Nanobody swaps against a molybdopterin synthase sulfur carrier subunit

The nanobody covers a patch of strands and adjoining loops on the molybdopterin synthase sulfur carrier subunit from Planctomycetota. The patch combines aromatic and leucine side chains with glutamines and an exposed run of backbone. All structures and binding effects described here are computed, not measured.

Target sequence: MIRVEFYGIARARAGVAQVDIEAATLGAAVNLLGQKFPDLASECFQGQQLRSGYLANINGQQFTTDASHQLLDGDNLLILSADAGG

Starting nanobody: QVQLQESGGGLVQAGGSLTLSCAVSGLHLHNNTMGWFRQAPGKEREFVAAIMWFVGVAYYTDSVKGRFTISRDNAKNTVFLQMNSLKPEDTAVYYCAAFKPGAGAWLDDEGYYDYWGQGTQVTVSS

Folding the sequences together gives this model.
Amino acid sequence: MIRVEFYGIARARAGVAQVDIEAATLGAAVNLLGQKFPDLASECFQGQQLRSGYLANINGQQFTTDASHQLLDGDNLLILSADAGG
Amino acid sequence: QVQLQESGGGLVQAGGSLTLSCAVSGLHLHNNTMGWFRQAPGKEREFVAAIMWFVGVAYYTDSVKGRFTISRDNAKNTVFLQMNSLKPEDTAVYYCAAFKPGAGAWLDDEGYYDYWGQGTQVTVSS
């Protein structure tokens, strides 16, 4: 189980601060989140990728946009803006 | 021009507390991660704590979890490190640092930090 936290524009488009999902990779998580939150998908995602201007962060430690990045049970996935609007 | 200025260091007995401050000028912190690192005599500089400025999310090295708290004051453009339950092992020069995040970066790797302060000495006596 992965805790997903949304910040900035992603939070506004998701309409919630956080959600729990099951996903083994960032790409799988982005796909599931896009199905659950269509406004989030249209603004922040393209396929299984984050759009330019957005970053993921794993556990508050590592920034990534790599769709193949592995996610483990108990991970926190933060969805962030990369720019000053952010 | 960017300046990071640490203050608040000093001598304290074991079990005591100190608060370090880092005032930042010349840098728009909204898009930045702020970090604290420390270097004890004869040792490599090591990560202590970092905070993603906009979101307020903090990350700590294991040896300080539960004892140290990083925070920021948006109005003063200042980051803080509250250090409680200090141990002699915490004796070091403490450095404030900043970088703008990008994919592949790690908050606990000093190699990603672009701006550094001059350091402030913390000495914990037994």

Residues are numbered sequentially along each chain, not by an antibody scheme. At the start, the binder's CDR3 forms backbone hydrogen bonds with target Gln61 and Phe63, CDR2 lies over target Tyr7, Asn57, Gly60, Leu78 and Leu80, and CDR1 reaches target Asp83. Every swap is on the binder. Each mutant is compared with the parent sequence, the best design so far, and its swaps are kept only if it replaces that parent.

Mutant Thr33Asp/Phe54Ile has a predicted affinity far below that of the parent sequence. Thr33 in CDR1 only grazes target Phe63, and Phe54 in CDR2 only grazes target Gly8, yet the mutant cannot be placed reliably on the target. A carboxylate beside an aromatic face may be costly, but the two swaps cannot be separated.

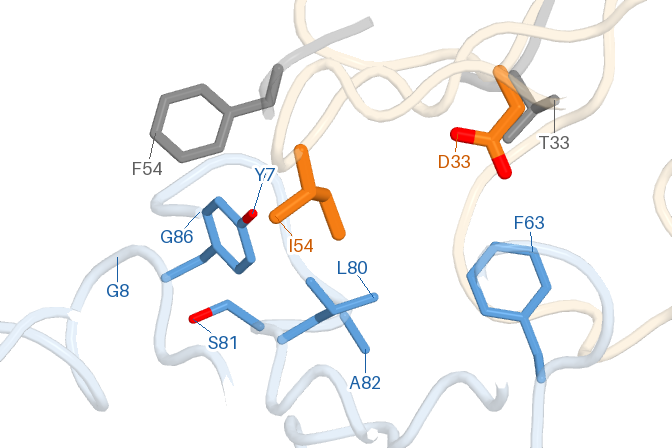
Thr33Asp/Phe54Ile is laid onto the parent's pose near target Tyr7, Gly8 and Phe63, with old side chains gray, new ones orange and target residues blue. The close-ups each come from a single predicted structure, whose polar contacts are dashed; the discussion ignores those that don't recur across predictions.

In the Tyr59Ser/Pro101Tyr mutant, the modelled bond with the target is weaker than in the parent. Tyr59 in CDR2 rests against target Gly60 and Gln61 and hydrogen-bonds to the latter, whereas serine offers just a hydrogen bond to the Gly60 backbone. Tyrosine at 101 in CDR3 keeps proline's contact with target Phe63 and adds Leu80. Binder Asp108 also loses its hold on target Gln61, so the new contacts may not repay what is lost around that glutamine.

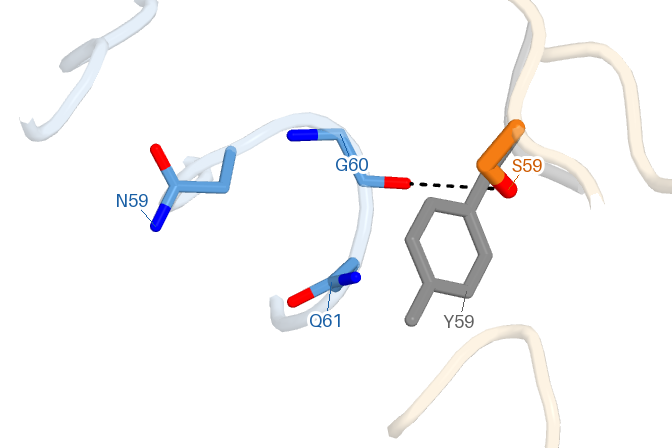
Tyr59Ser is shown with target Asn59, Gly60 and Gln61.

For the binder carrying Trp106Arg, association is predicted to be favored over the parent. Tryptophan at this CDR3 position lies against target Gln61 and Gln62. Arginine keeps that contact and adds a hydrogen bond to Gln62, while binder Phe99 comes against target Phe63. A long, flexible donor probably suits these amides better than a bulky ring does. This mutant becomes the parent sequence.

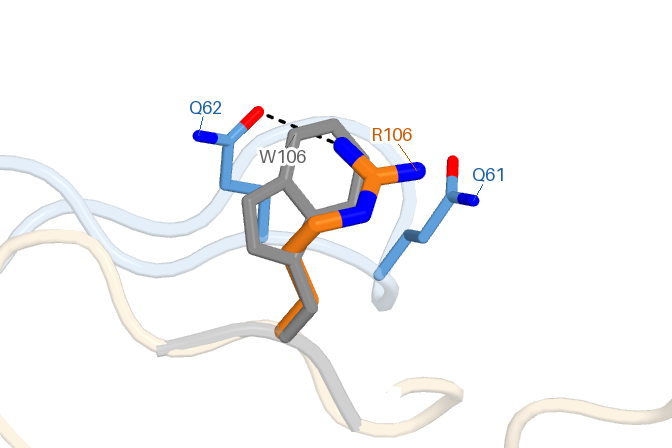
Trp106Arg is shown with target Gln61 and Gln62.

If Val55Ile is applied, binding is expected to stay about flat. Valine in CDR2 touches target Tyr7 and Leu80, and isoleucine touches only Tyr7. The extra carbon appears to buy nothing, and the Leu80 contact seems dispensable.

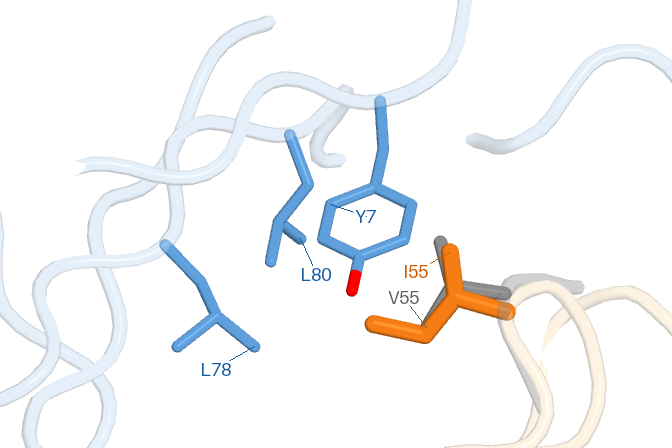
Val55Ile is shown with target Tyr7, Leu78 and Leu80.

The computed outcome of Tyr59Thr for engagement of the target is essentially no change. Threonine stays against target Gly60 but gives up tyrosine's packing and hydrogen bond with Gln61, and a few contacts elsewhere lapse too. The tyrosine's bond therefore looks optional, perhaps because binder Leu107 and Asp108 still hold that glutamine.

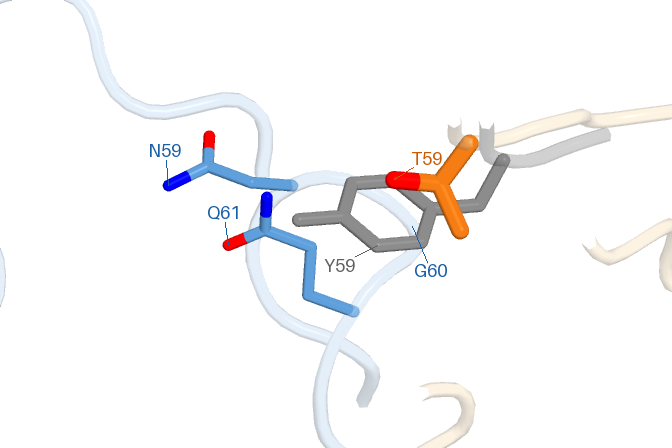
Tyr59Thr is shown with target Asn59, Gly60 and Gln61.

Mutant Phe54Met/Val55Ile roughly matches the parent in predicted affinity. Flexible methionine settles against target Ala84, which the phenylalanine only brushes in this parent, and Ile55 again keeps target Tyr7 but not Leu80. Since Val55Ile alone is neutral, the methionine seems to add little.

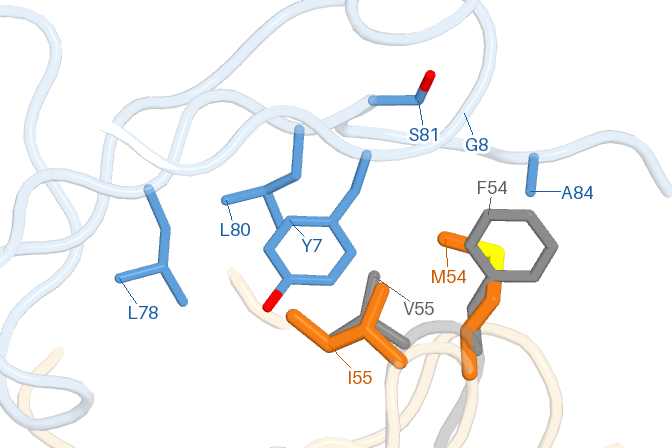
Phe54Met/Val55Ile is shown with target Tyr7, Leu80 and Ala84.

In the Leu107Tyr mutant, the bond with the target is computed to be much weaker than in the parent. Leu107 in CDR3 sits against target Gln61 and Phe63, and its backbone pairs with that of Gln61. With tyrosine, no dependable bound arrangement emerges. The ring may be too large to fit while the two backbones stay close.

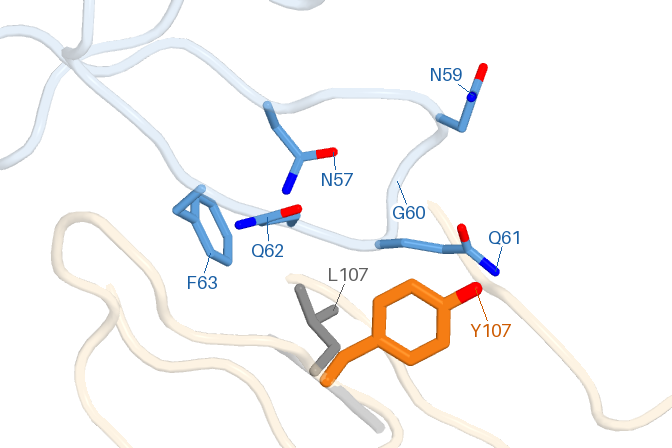
Leu107Tyr is shown with target Asn57, Gly60, Gln61 and Phe63.

With Asp108Ile, modelled association is disfavored relative to the parent. The CDR3 aspartate lies against target Gln61 and hydrogen-bonds to it. Isoleucine has no polar side-chain atoms and hardly reaches the glutamine, and binder Arg106 slips off Gln61 as well. Losing the polar partner is the likely cost.

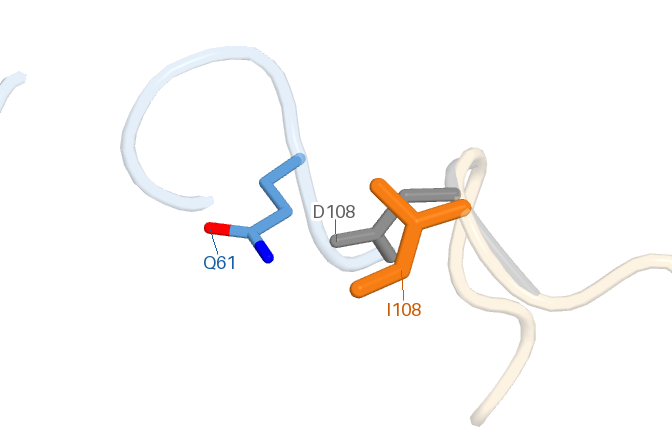
Asp108Ile is shown with target Gln61.

If Pro101Arg is applied, predicted binding goes down. Arginine keeps proline's contact with target Phe63, adds Leu55 and hydrogen-bonds to the Ser81 backbone, while binder Val55 leaves target Leu80. These contacts do not explain the decline. Proline may help by restraining CDR3, or a charge may sit poorly on this hydrophobic patch.

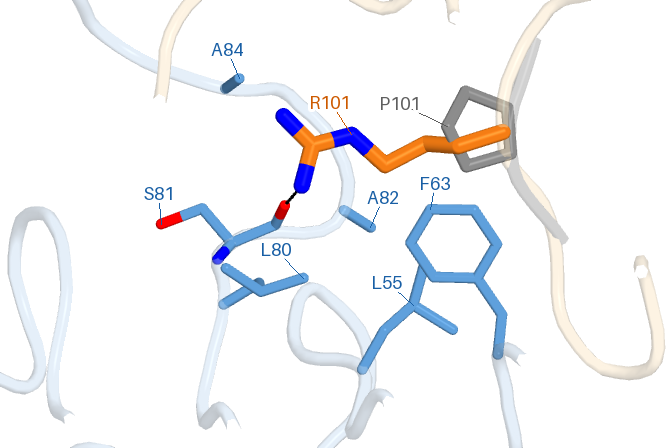
Pro101Arg is shown with target Leu55, Phe63 and Ser81.

The expected outcome of Thr33Leu/Tyr59Gln is a large loss of engagement. Leucine presses on target Phe63, which threonine scarcely meets, and binder Phe99 loses its contact with that ring. Gln59 stays on target Gly60 and trades the Gln61 hydrogen bond for one to the backbone of target Asn59. Because Tyr59Thr gives up Gln61 harmlessly, crowding at position 33 is plausible, though not isolated.

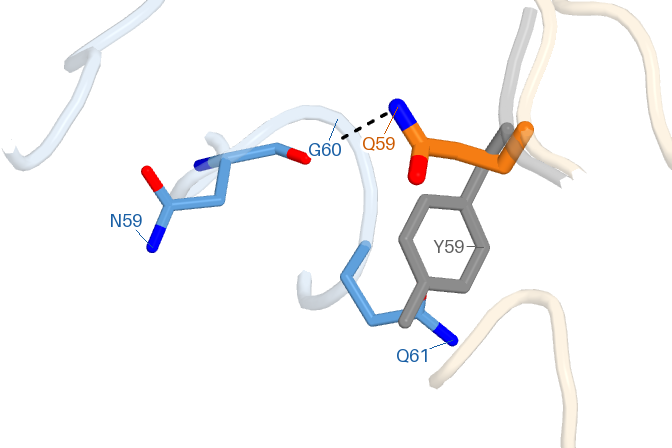
Tyr59Gln is shown with target Asn59, Gly60 and Gln61.

Mutant Ala105Gly has lower predicted affinity than the parent. This CDR3 position keeps its backbone hydrogen bond with target Phe63, but neighboring Gly104 loses its own, and fresh contacts with target Ala82 and Leu55 do not compensate. Consecutive glycines probably leave the loop too flexible to pair well.

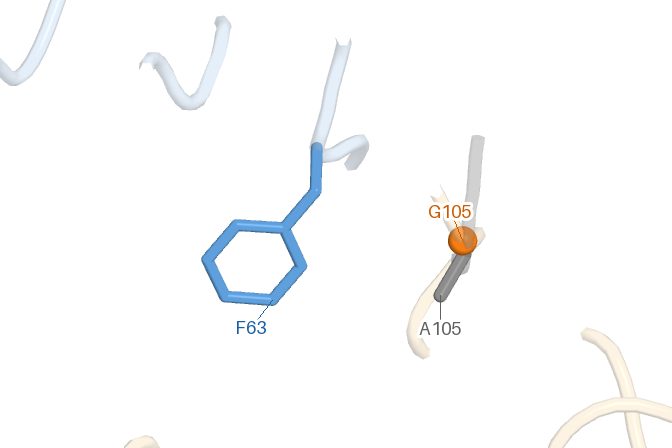
Ala105Gly is shown with target Phe63.

In the Ala103His mutant, the modelled bond is weaker than in the parent. Alanine in CDR3 touches only target Thr65. Histidine spreads over Thr64, Thr65 and Asp66 and hydrogen-bonds to the side chain and backbone of Thr65, while binder Val57 leaves target Tyr7. The richer contacts do not account for the result, although burying polar groups can cost more than their new bonds return.

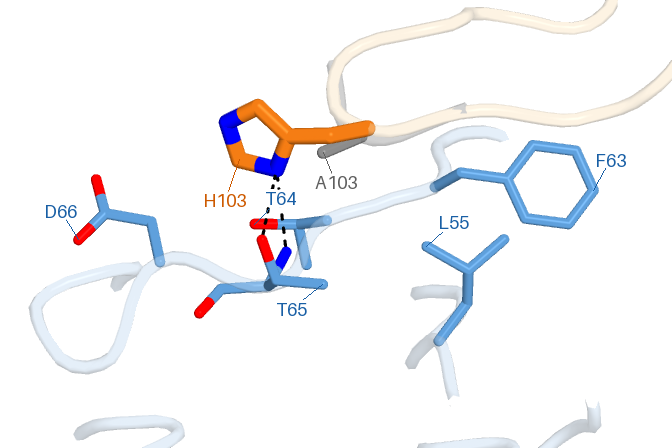
Ala103His is shown with target Thr64, Thr65 and Asp66.

For the binder carrying Leu107Ile, predicted association is about on par with the parent. Isoleucine retains the backbone bond and packing with target Gln61 but lets go of Phe63, as does binder Phe99. Meanwhile the backbones of binder Gly104 and Ala105 gain hydrogen bonds to target Gln62. The gains and losses may simply cancel.

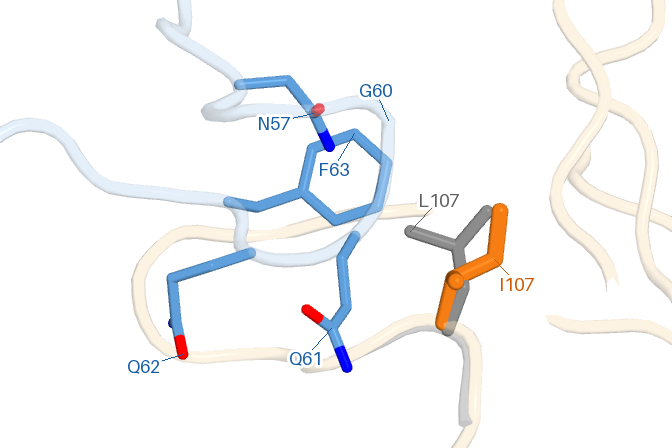
Leu107Ile is shown with target Gln61, Gln62 and Phe63.

If Met52Val/Asp108Ser is applied, binding is expected to fall sharply. In the parent, Met52 in CDR2 reaches target Gly60 and Phe63, and Asp108 bonds to target Gln61. The mutant yields no trustworthy complex. Both swaps shorten a contacting side chain, so either or both could be responsible.

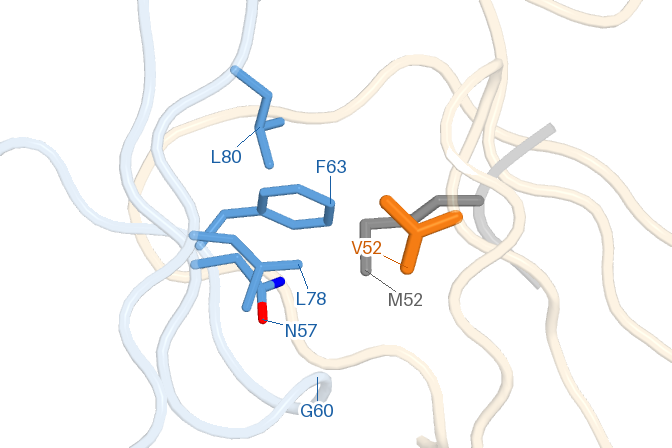
Met52Val is shown with target Asn57, Gly60 and Phe63.

The computed outcome of Asp108Tyr is a large loss of engagement. Tyrosine makes only glancing contact with target Gln61 and does not replace the aspartate's hydrogen bond. Binder Val55, Tyr59 and Arg106 also lose contacts, which suggests that the ring unsettles the wider interface.

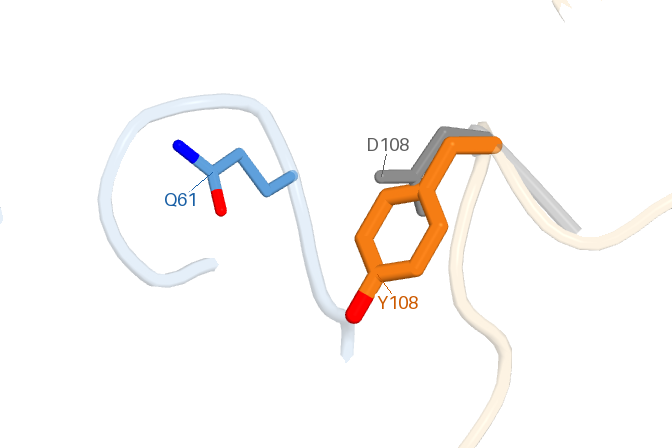
Asp108Tyr is shown with target Gln61.

Mutant Leu107Phe falls far below the parent in predicted affinity. Where leucine fits against target Gln61 and Phe63, phenylalanine leaves the binder without a credible docked position. It behaves like tyrosine despite lacking the hydroxyl, which points to the ring's bulk as the problem.

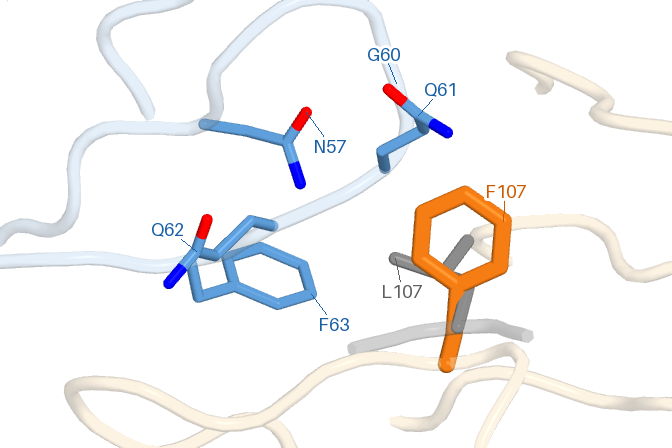
Leu107Phe is shown with target Asn57, Gly60, Gln61 and Phe63.

In the Ala103Pro/Leu107Ala mutant, the bond with the target is predicted to be much stronger than in the parent. Proline keeps alanine's contact with target Thr65 and adds Leu55. Ala107 preserves the backbone bond and packing with target Gln61 but gives up Phe63, which binder Ala105 now lies against. The backbones of binder Gly104 and Ala105 bond to target Gln62, while CDR2 sheds some contacts.

Proline may stiffen the loop while the smaller residue at 107 lets it seat closely, but neither swap is tested alone. The Gln62 bonds are unlikely to be the whole explanation, since the neutral Leu107Ile has them too. Both swaps are carried forward.

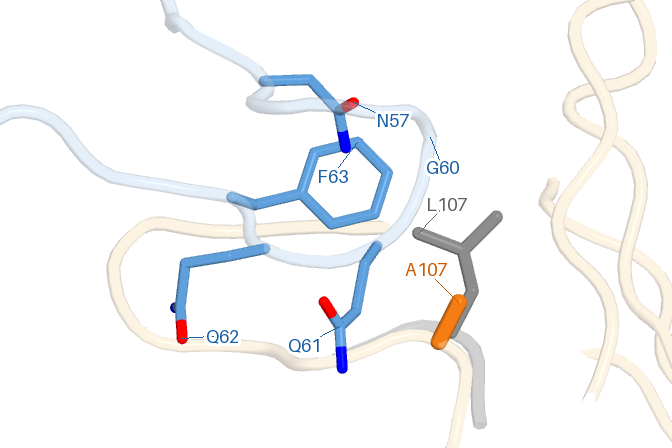
Leu107Ala is shown with target Gln61, Gln62 and Phe63.

The best design overall is Ala103Pro/Trp106Arg/Leu107Ala. It has a confidently modelled interface and is predicted to bind far better than the starting nanobody.

Final sequence: QVQLQESGGGLVQAGGSLTLSCAVSGLHLHNNTMGWFRQAPGKEREFVAAIMWFVGVAYYTDSVKGRFTISRDNAKNTVFLQMNSLKPEDTAVYYCAAFKPGPGARADDEGYYDYWGQGTQVTVSS

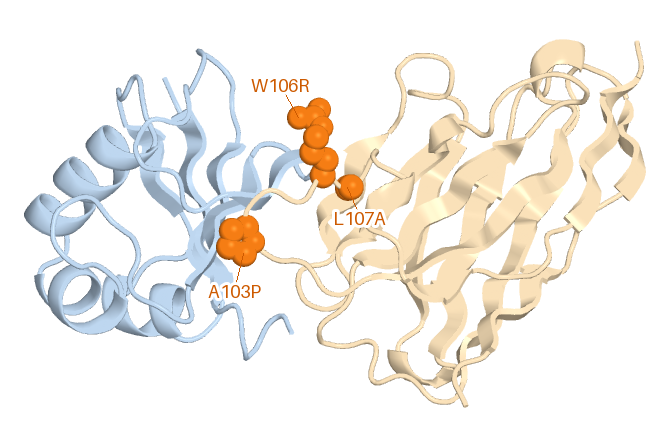
The whole final complex is shown with the target pale blue, the binder pale orange and the side chains that differ from the start as orange spheres.

The predictions favor a binder whose CDR3 lies closely along target Gln61, Gln62 and Phe63, with binder positions 104, 105 and 107 supplying backbone hydrogen bonds. They favor a restrained, compact loop, with proline at 101, alanine over glycine at 105, and proline at 103 together with alanine at 107. The target's glutamines are best served by polar partners, arginine at 106 for Gln62 and aspartate at 108 for Gln61. In CDR2, Met52, Val55 and Val57 give hydrophobic cover to target Phe63, Tyr7 and Leu78, and positions 54, 55 and 59 tolerate some substitution.

The predictions argue against aromatic rings at 107, isoleucine or tyrosine at 108, arginine at 101 and histidine at 103. Thr33 and Met52 are safest left alone, although that evidence comes only from paired swaps. On this surface, keeping CDR3 seated against the target's backbone appears to matter more than adding contacts with larger side chains.